# Editing a minibinder against an HPr family phosphocarrier protein

A tyrosine in a loop is the only aromatic residue at this binding site. The rest is largely aliphatic, broken by a glutamine, a lysine and an arginine on the helices. The target is an HPr family phosphocarrier protein from Oscillospiraceae, and the binder is a helical minibinder of 76 residues.

Target sequence: MIQKVKIAGVQQIKALVDAACGLDSDVGVHDANGEIADAKSILGILRLDYSRPVQIVSENERALRICVRAVTA

Starting binder: SSAEDDMRALRDLARAWARDLGTFFKKRLRRTDPKTAARLEALVKGLKDPGVIEQAIDIIVPNLVEVLEAKFGNLQ

Structure prediction before any mutation:
Amino acid sequence: MIQKVKIAGVQQIKALVDAACGLDSDVGVHDANGEIADAKSILGILRLDYSRPVQIVSENERALRICVRAVTA
Amino acid sequence: SSAEDDMRALRDLARAWARDLGTFFKKRLRRTDPKTAARLEALVKGLKDPGVIEQAIDIIVPNLVEVLEAKFGNLQ
Repeated sequence: MIQKVKIAGVQQIKALVDAACGLDSDVGVHDANGEIADAKSILGILRLDYSRPVQIVSENERALRICVRAVTA
Repeated sequence: SSAEDDMRALRDLARAWARDLGTFFKKRLRRTDPKTAARLEALVKGLKDPGVIEQAIDIIVPNLVEVLEAKFGNLQ
């Protein structure tokens, strides 16, 4: 399950990490350069390139929906 | 107001992840500002104390701003 989102600010980063950390399911973030990070890890998130949209990825559809809504709210 | 909200979010992130971010920025700062790196290293060792946490995030937040702003593509 994949949803592409544009992350353009600190509020969206905080919302994503907070939402992911509240879930039992794994949530990944893939940037346009092919780098992958665990959405529950601030150091992983800091490695990614946000100048282009990123993919939020989870095998759990509900977890994906929660994280996408947190970023797009 | 938007800048105030961003700063609050940055401080919250720095507080929640102070050990990881402190260790990361300590290493980064050793090359450019070794006095601040040494101070941050000492603060990371004392993160159990709320006053120490606040001093650590005062160092962490400006560095976190620099990293994140480079990542968001402020290109025209």

All structures and effects described here come from computation, and none from experiment. Each step edits the running best, which at first is the starting binder.

## Helix 1 against the target's helices

Step 1 is L10I, in the binder's helix 1, where the leucine rests against target V10. The edit is evaluated for its effect on binding, and the prediction is strongly unfavorable. The variant has no reliable placement on the target, so there are no new contacts to read. Isoleucine keeps leucine's size and hydrophobicity, which suggests that its particular shape fits poorly here.

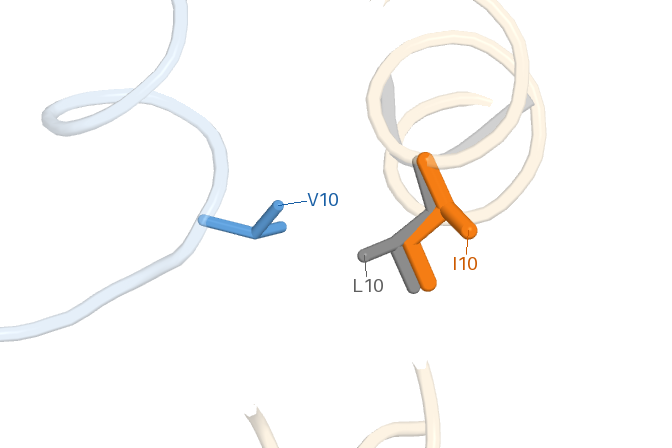
L10I beside target V10, with the old side chain in gray, the new one in orange and the target in blue. These views use one predicted model apiece and draw its polar contacts as dashes; the text follows the consensus of the predictions, so the two can differ.

Step 2 is A9H, at a helix 1 alanine that only grazes target V10, Q11 and K14. The variant is set against the running best, and its predicted binding is far inferior. No trustworthy complex emerges. Light contact need not mean spare room, and the alanine may sit where the helices approach too closely to admit a ring.

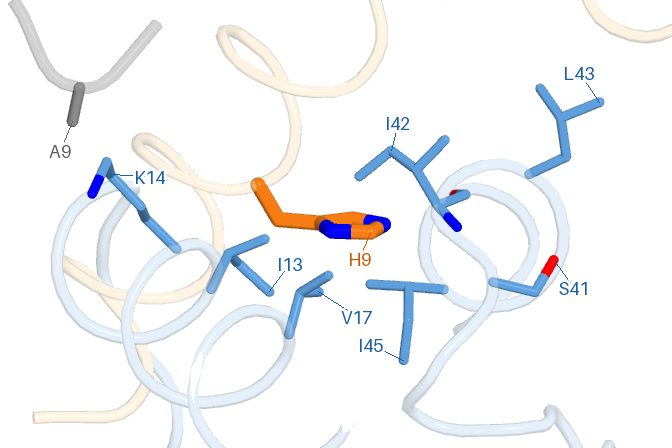
A9H laid onto the earlier design's pose, with target I13, K14, V17, S41, I42, L43 and I45.

Step 3 is L21Y, farther along helix 1, where the leucine meets target I42. The model suggests that the edit leaves affinity much lower than before. The bound arrangement becomes uncertain. Tyrosine brings a rigid ring and a hydroxyl, either of which could be awkward against this aliphatic surface.

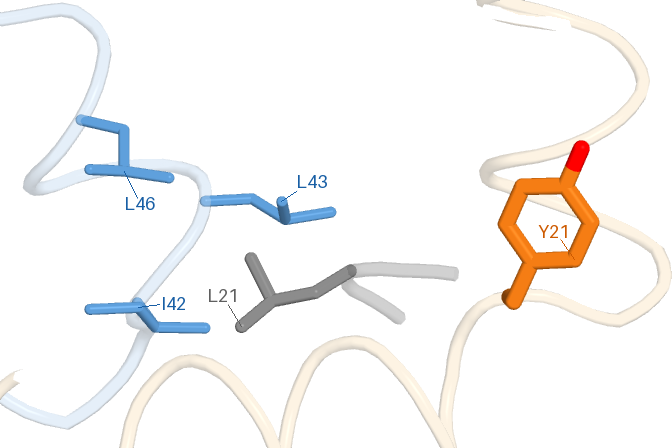
L21Y superimposed on the earlier design's pose, near target I42, L43 and L46.

Step 4 is D6N, at an aspartate early in helix 1 that brushes target V10 and Q11. With this edit, the binder's predicted affinity falls sharply. The variant cannot be placed with confidence. Asparagine removes a negative charge while nearly preserving shape, and the aspartate's faint contacts do not explain so large a loss.

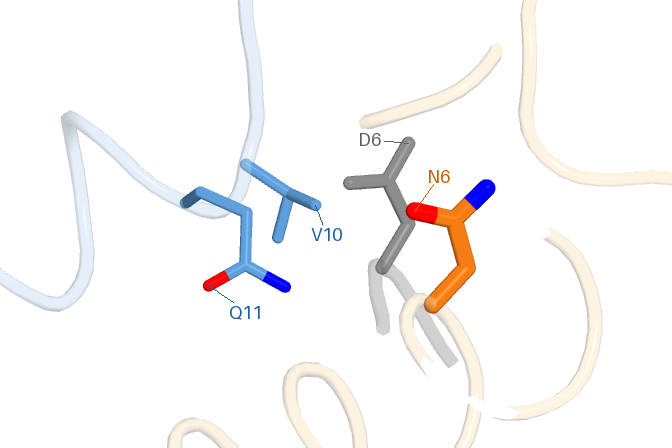
D6N with target V10 and Q11.

Step 5 is L21F, again replacing the binder leucine that lies against target I42. For this variant, computed affinity falls far below that of the running best. As with tyrosine, no dependable binding mode appears. Phenylalanine has no hydroxyl, so the bulk or flatness of the ring is the likelier problem in both cases.

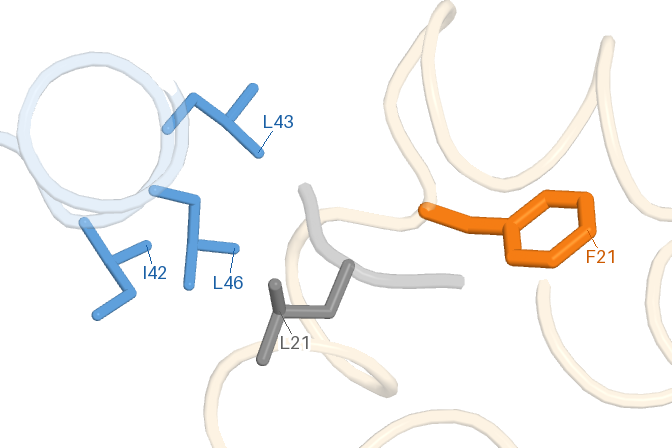
L21F laid onto the earlier design's pose, alongside target I42, L43 and L46.

## Helix 3 and the target's loops

Step 6 is F72H, in helix 3, where the phenylalanine nestles among target I7, A8, G9, I13 and Y50. Its effect on binding is assessed, and the computed call is strongly unfavorable. The model finds no convincing complex. Histidine is smaller and more polar, and probably cannot replace a phenyl ring in this mostly nonpolar setting. The starting binder remains the running best.

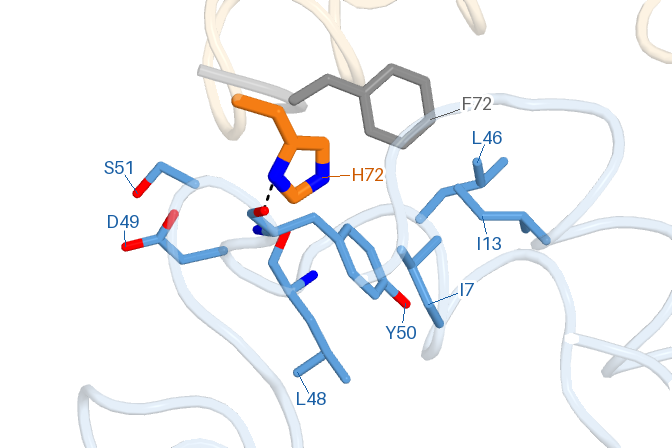
F72H among target I7, I13, L46, L48, D49, Y50 and S51.

## Along the contact face of helix 1

Step 7 is D5A/W17H, both in helix 1. Binder D5 has a backbone hydrogen bond with target Q11, while binder W17 spans target V17, C21 and I42. Set against the running best, the variant is predicted to bind far better, and both edits are carried forward.

The new alanine only skims target Q11, and the histidine keeps just the contact with target I42. Elsewhere, binder A9 and L68 settle against target V10. Binder K71 gains packing with target L46 but loses hydrogen bonds to the backbone of target R47, Y50 and S51. Removing the bulky indole may let the binder reseat, and alanine may steady the helix, but the contributions of the two edits cannot be separated.

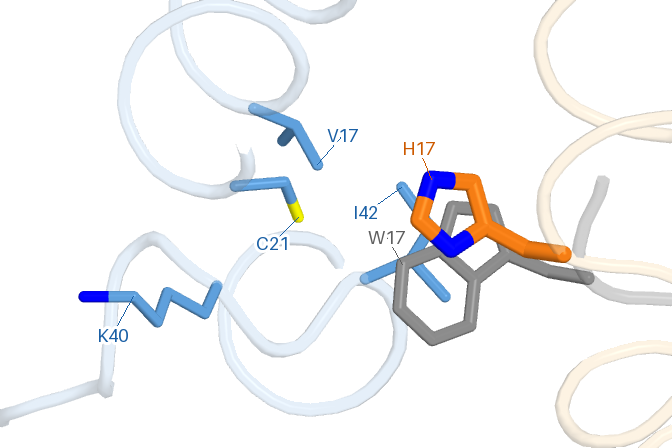
W17H with target V17, C21, K40 and I42.

Step 8 is D12N. In the running best, this helix 1 aspartate lies against target K14 and forms a salt bridge with it. The model suggests that the edit leaves affinity far lower than before. Asparagine still touches the lysine but cannot pair with its charge. Binder L13 gains target I42, while binder D6 loses its packing with target V10, and binder A9 with target V10 and Q11. The charge pair plausibly helps hold this stretch of helix in place, and D12 stays.

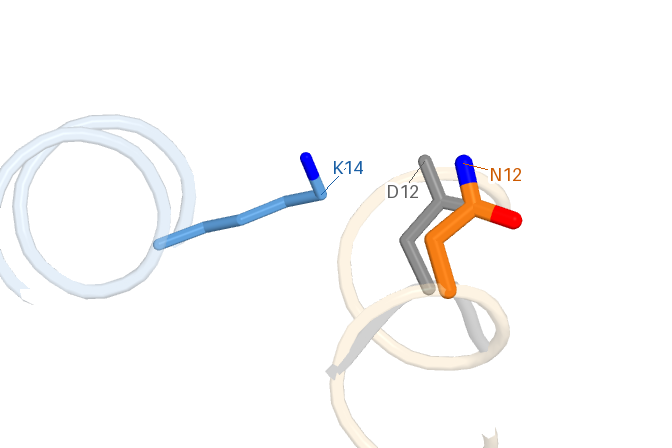
D12N next to target K14.

Step 9 is L10V, shortening the binder leucine that contacts target V10. With this edit, predicted affinity rises, and the variant becomes the running best. The new valine still meets target V10, binder L13 gains target I42, and binder L68 loses target L46. A shorter side chain may allow a better fit. Valine and isoleucine both branch next to the backbone, so branching alone cannot explain step 1. Isoleucine's extra carbon may matter, as may the D5A/W17H edits made since.

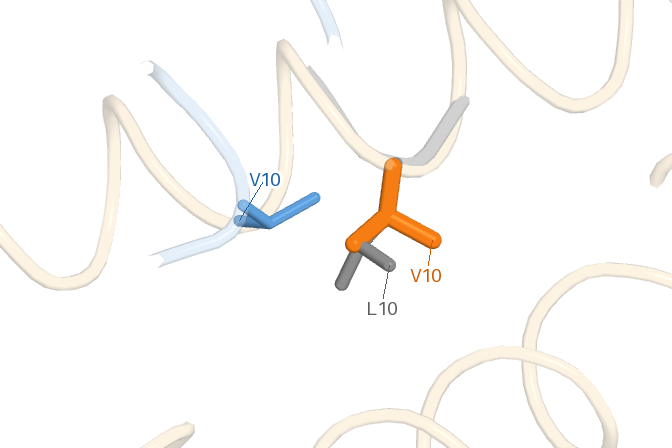
Binder edit L10V opposite the target's own V10.

## Around the edges of the interface

Step 10 is I57V, at a helix 3 position with no lasting contact with the target. For this variant, modelled affinity stays about level with the running best. Valine makes no consistent contact either, which probably explains why trimming a carbon matters so little. The edit is not kept.

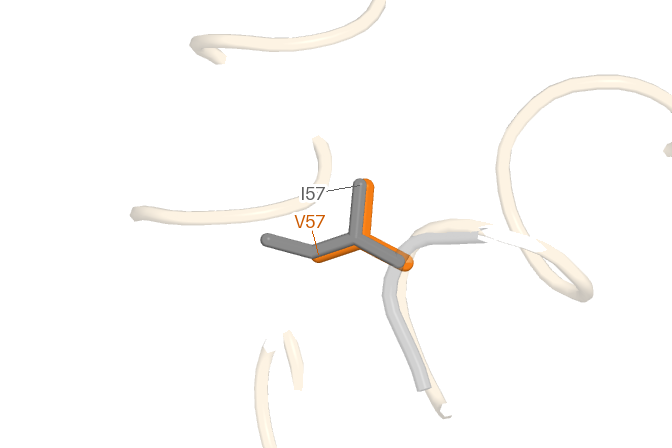
I57V, with no target residue near enough to be drawn.

Step 11 is F24V, where the helix 1 phenylalanine leans on target L43. The edit is evaluated for binding, and the predicted effect is neutral. Valine also reaches target L43, although binder L13 loses target I42. A smaller hydrophobic group appears sufficient here, but offers no clear gain, so F24 stays.

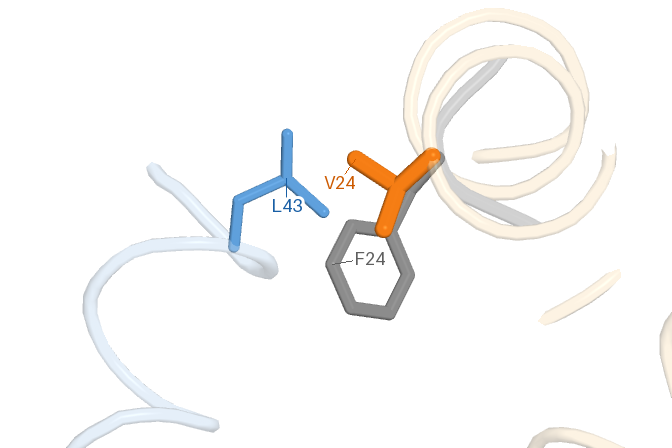
F24V beside target L43.

## Helix 1 facing target V10, Q11 and K14

Step 12 repeats D6N on the current running best, where the aspartate now packs against target V10 and hydrogen-bonds to target Q11. In this comparison, the variant's predicted binding is superior, and the edit is carried forward. Asparagine preserves both interactions, so the contacts do not explain the gain. The same edit fares very poorly in step 4, before D5A/W17H and L10V, which suggests that its value depends on how the surrounding helix sits.

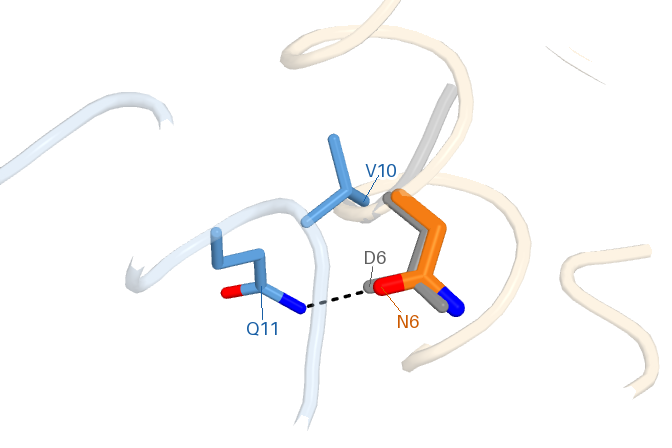
D6N in the D5A/L10V/W17H binder, with target V10 and Q11.

Step 13 is N6H, replacing the asparagine that touches target V10 and hydrogen-bonds to target Q11. The model puts affinity much lower than before. Histidine retains the packing but loses the hydrogen bond. Binder A9 also parts from target K14, the salt bridge from binder D12 breaks, and binder L75 leaves target V10. The ring probably cannot present a polar group where the compact amide does, and N6 stays.

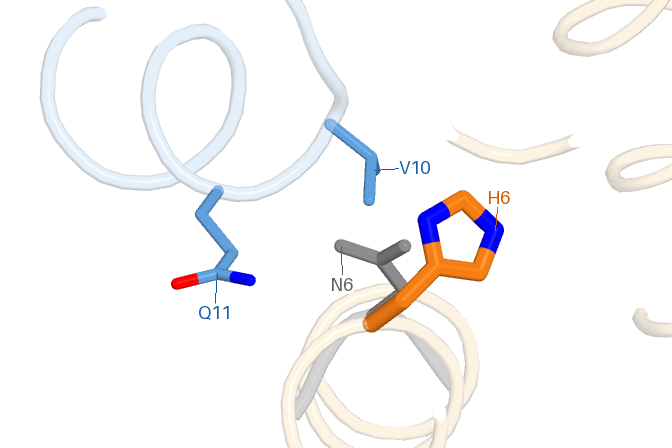
N6H near target V10 and Q11.

Step 14 is L13W, at a helix 1 leucine that lies along target K14. With this edit, the binder's expected affinity falls steeply. Tryptophan reaches target I13, K14, V17 and I42, but binder N6 loses its packing with target V10, and binder A9 with target V10 and Q11. The indole may act as a wedge, gaining contacts for itself while lifting the start of the helix. L13 is retained.

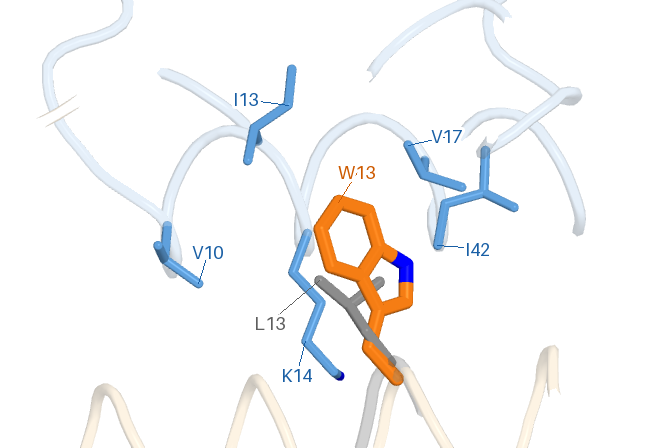
L13W among target V10, I13, K14, V17 and I42.

## Helices 3 and 1 across the site

Step 15 is L64Y, in helix 3, where the leucine touches target L46. For this variant, predicted affinity stays roughly level with the running best. Tyrosine keeps the contact with target L46, which binder F24 and V67 now also reach, while binder K71 stops packing against it. The salt bridge between binder D12 and target K14 is lost too. The added packing may offset these losses, so the bridge seems not to be indispensable. The edit is not kept.

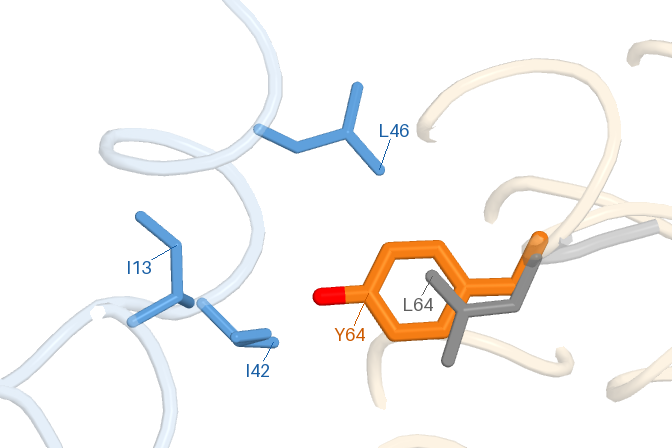
L64Y with target I13, I42 and L46.

Step 16 is A5I/N6M, early in helix 1. Binder A5 lightly touches target Q11, while binder N6 hydrogen-bonds to that glutamine and rests on target V10. The pair is evaluated for binding, and the prediction is strongly unfavorable. Isoleucine still only brushes Q11, and methionine keeps the packing without the hydrogen bond. Binder A9 loses target V10 and K14, and binder D12 loses its salt bridge. The resemblance to N6H points toward the missing polar contact, although A5I may share the blame. Neither edit is kept.

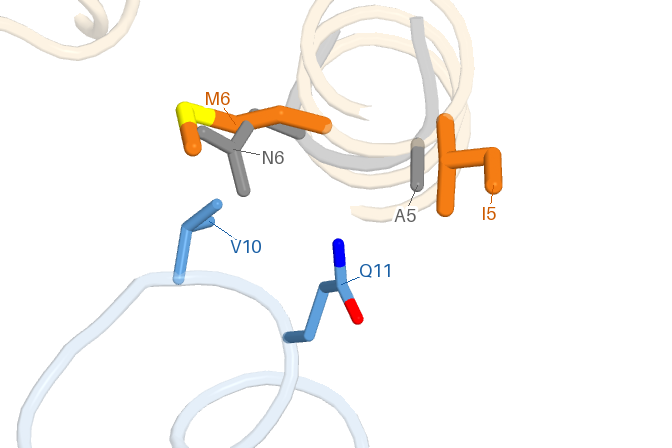
A5I/N6M beside target V10 and Q11.

Step 17 is K71I. This helix 3 lysine hydrogen-bonds to the backbone of target L46 and L48 and lies against target L46 and Y50. Set against the running best, the variant's computed binding is essentially indistinguishable. Isoleucine preserves the packing without the hydrogen bonds, while binder L64 loses target L46. The lysine's hydrocarbon stem may be its more useful part, or isoleucine's nonpolar surface may compensate for the lost bonds. K71 stays.

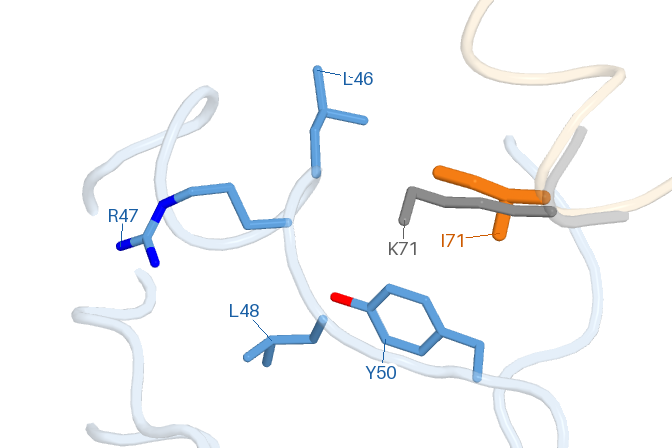
K71I with target L46, R47, L48 and Y50.

Step 18 is L13F/L75F. Binder L13 contacts target K14, and binder L75, in the loop after helix 3, contacts target V10. The model suggests that the pair leaves affinity far lower than before. Binder F13 spreads over target I13, K14, V17 and I42, while F75 has no stable contact with the target. Binder A9 loses target V10 and K14, and binder D12 loses its salt bridge. The pattern recalls L13W and suggests another wedge, though the loop edit may also contribute. Both edits are dropped.

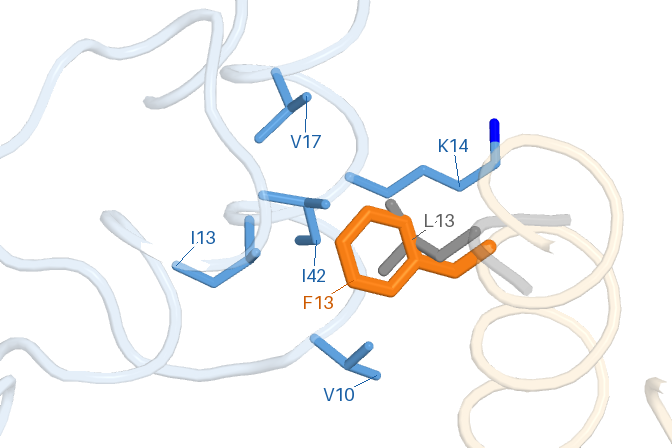
L13F among target V10, I13, K14, V17 and I42.

## The whole interface

The best design overall is the one from step 12, carrying D5A/D6N/L10V/W17H. It is predicted to bind far better than the starting binder, and its interface is modelled with confidence.

Final binder: SSAEANMRAVRDLARAHARDLGTFFKKRLRRTDPKTAARLEALVKGLKDPGVIEQAIDIIVPNLVEVLEAKFGNLQ

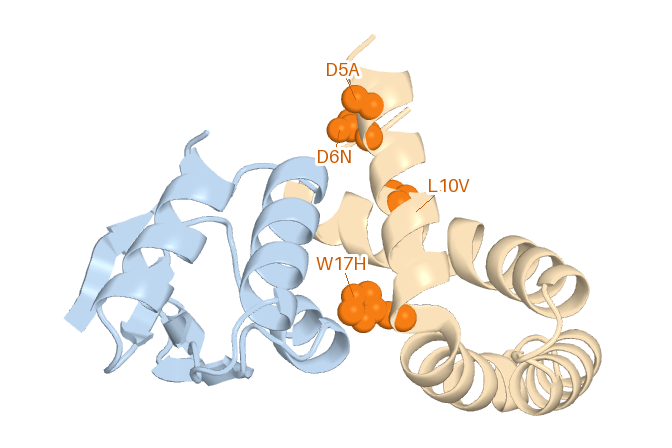
The final complex, with the target in pale blue, the binder in pale orange and the side chains of D5A/D6N/L10V/W17H as orange spheres.

The predictions favor compact side chains where helix 1 crosses target V10, Q11 and K14. On the binder, that means alanine at 9, valine at 10, leucine at 13, and an aspartate at 12 to pair with the target's lysine. Position 6 does best with a small hydrogen-bonding partner for target Q11, though asparagine is favored only in the binder already carrying D5A/L10V/W17H. Alanine at 5 and histidine at 17 are supported as a pair.

Across the rest of the site, the predictions favor nonpolar packing, with binder L21 on target I42 and binder F72 among the target's loops beside Y50. Binder positions 24, 64 and 71 are more tolerant, each accepting a replacement that still reaches its hydrophobic partners.

The predictions argue against rings at binder positions 6, 9, 13 and 21, isoleucine at 10 in the starting binder, a neutral amide at 12 and a polar ring at 72. Against this target, a larger side chain that touches more surface can still lower predicted affinity, apparently by costing its neighbors their contacts.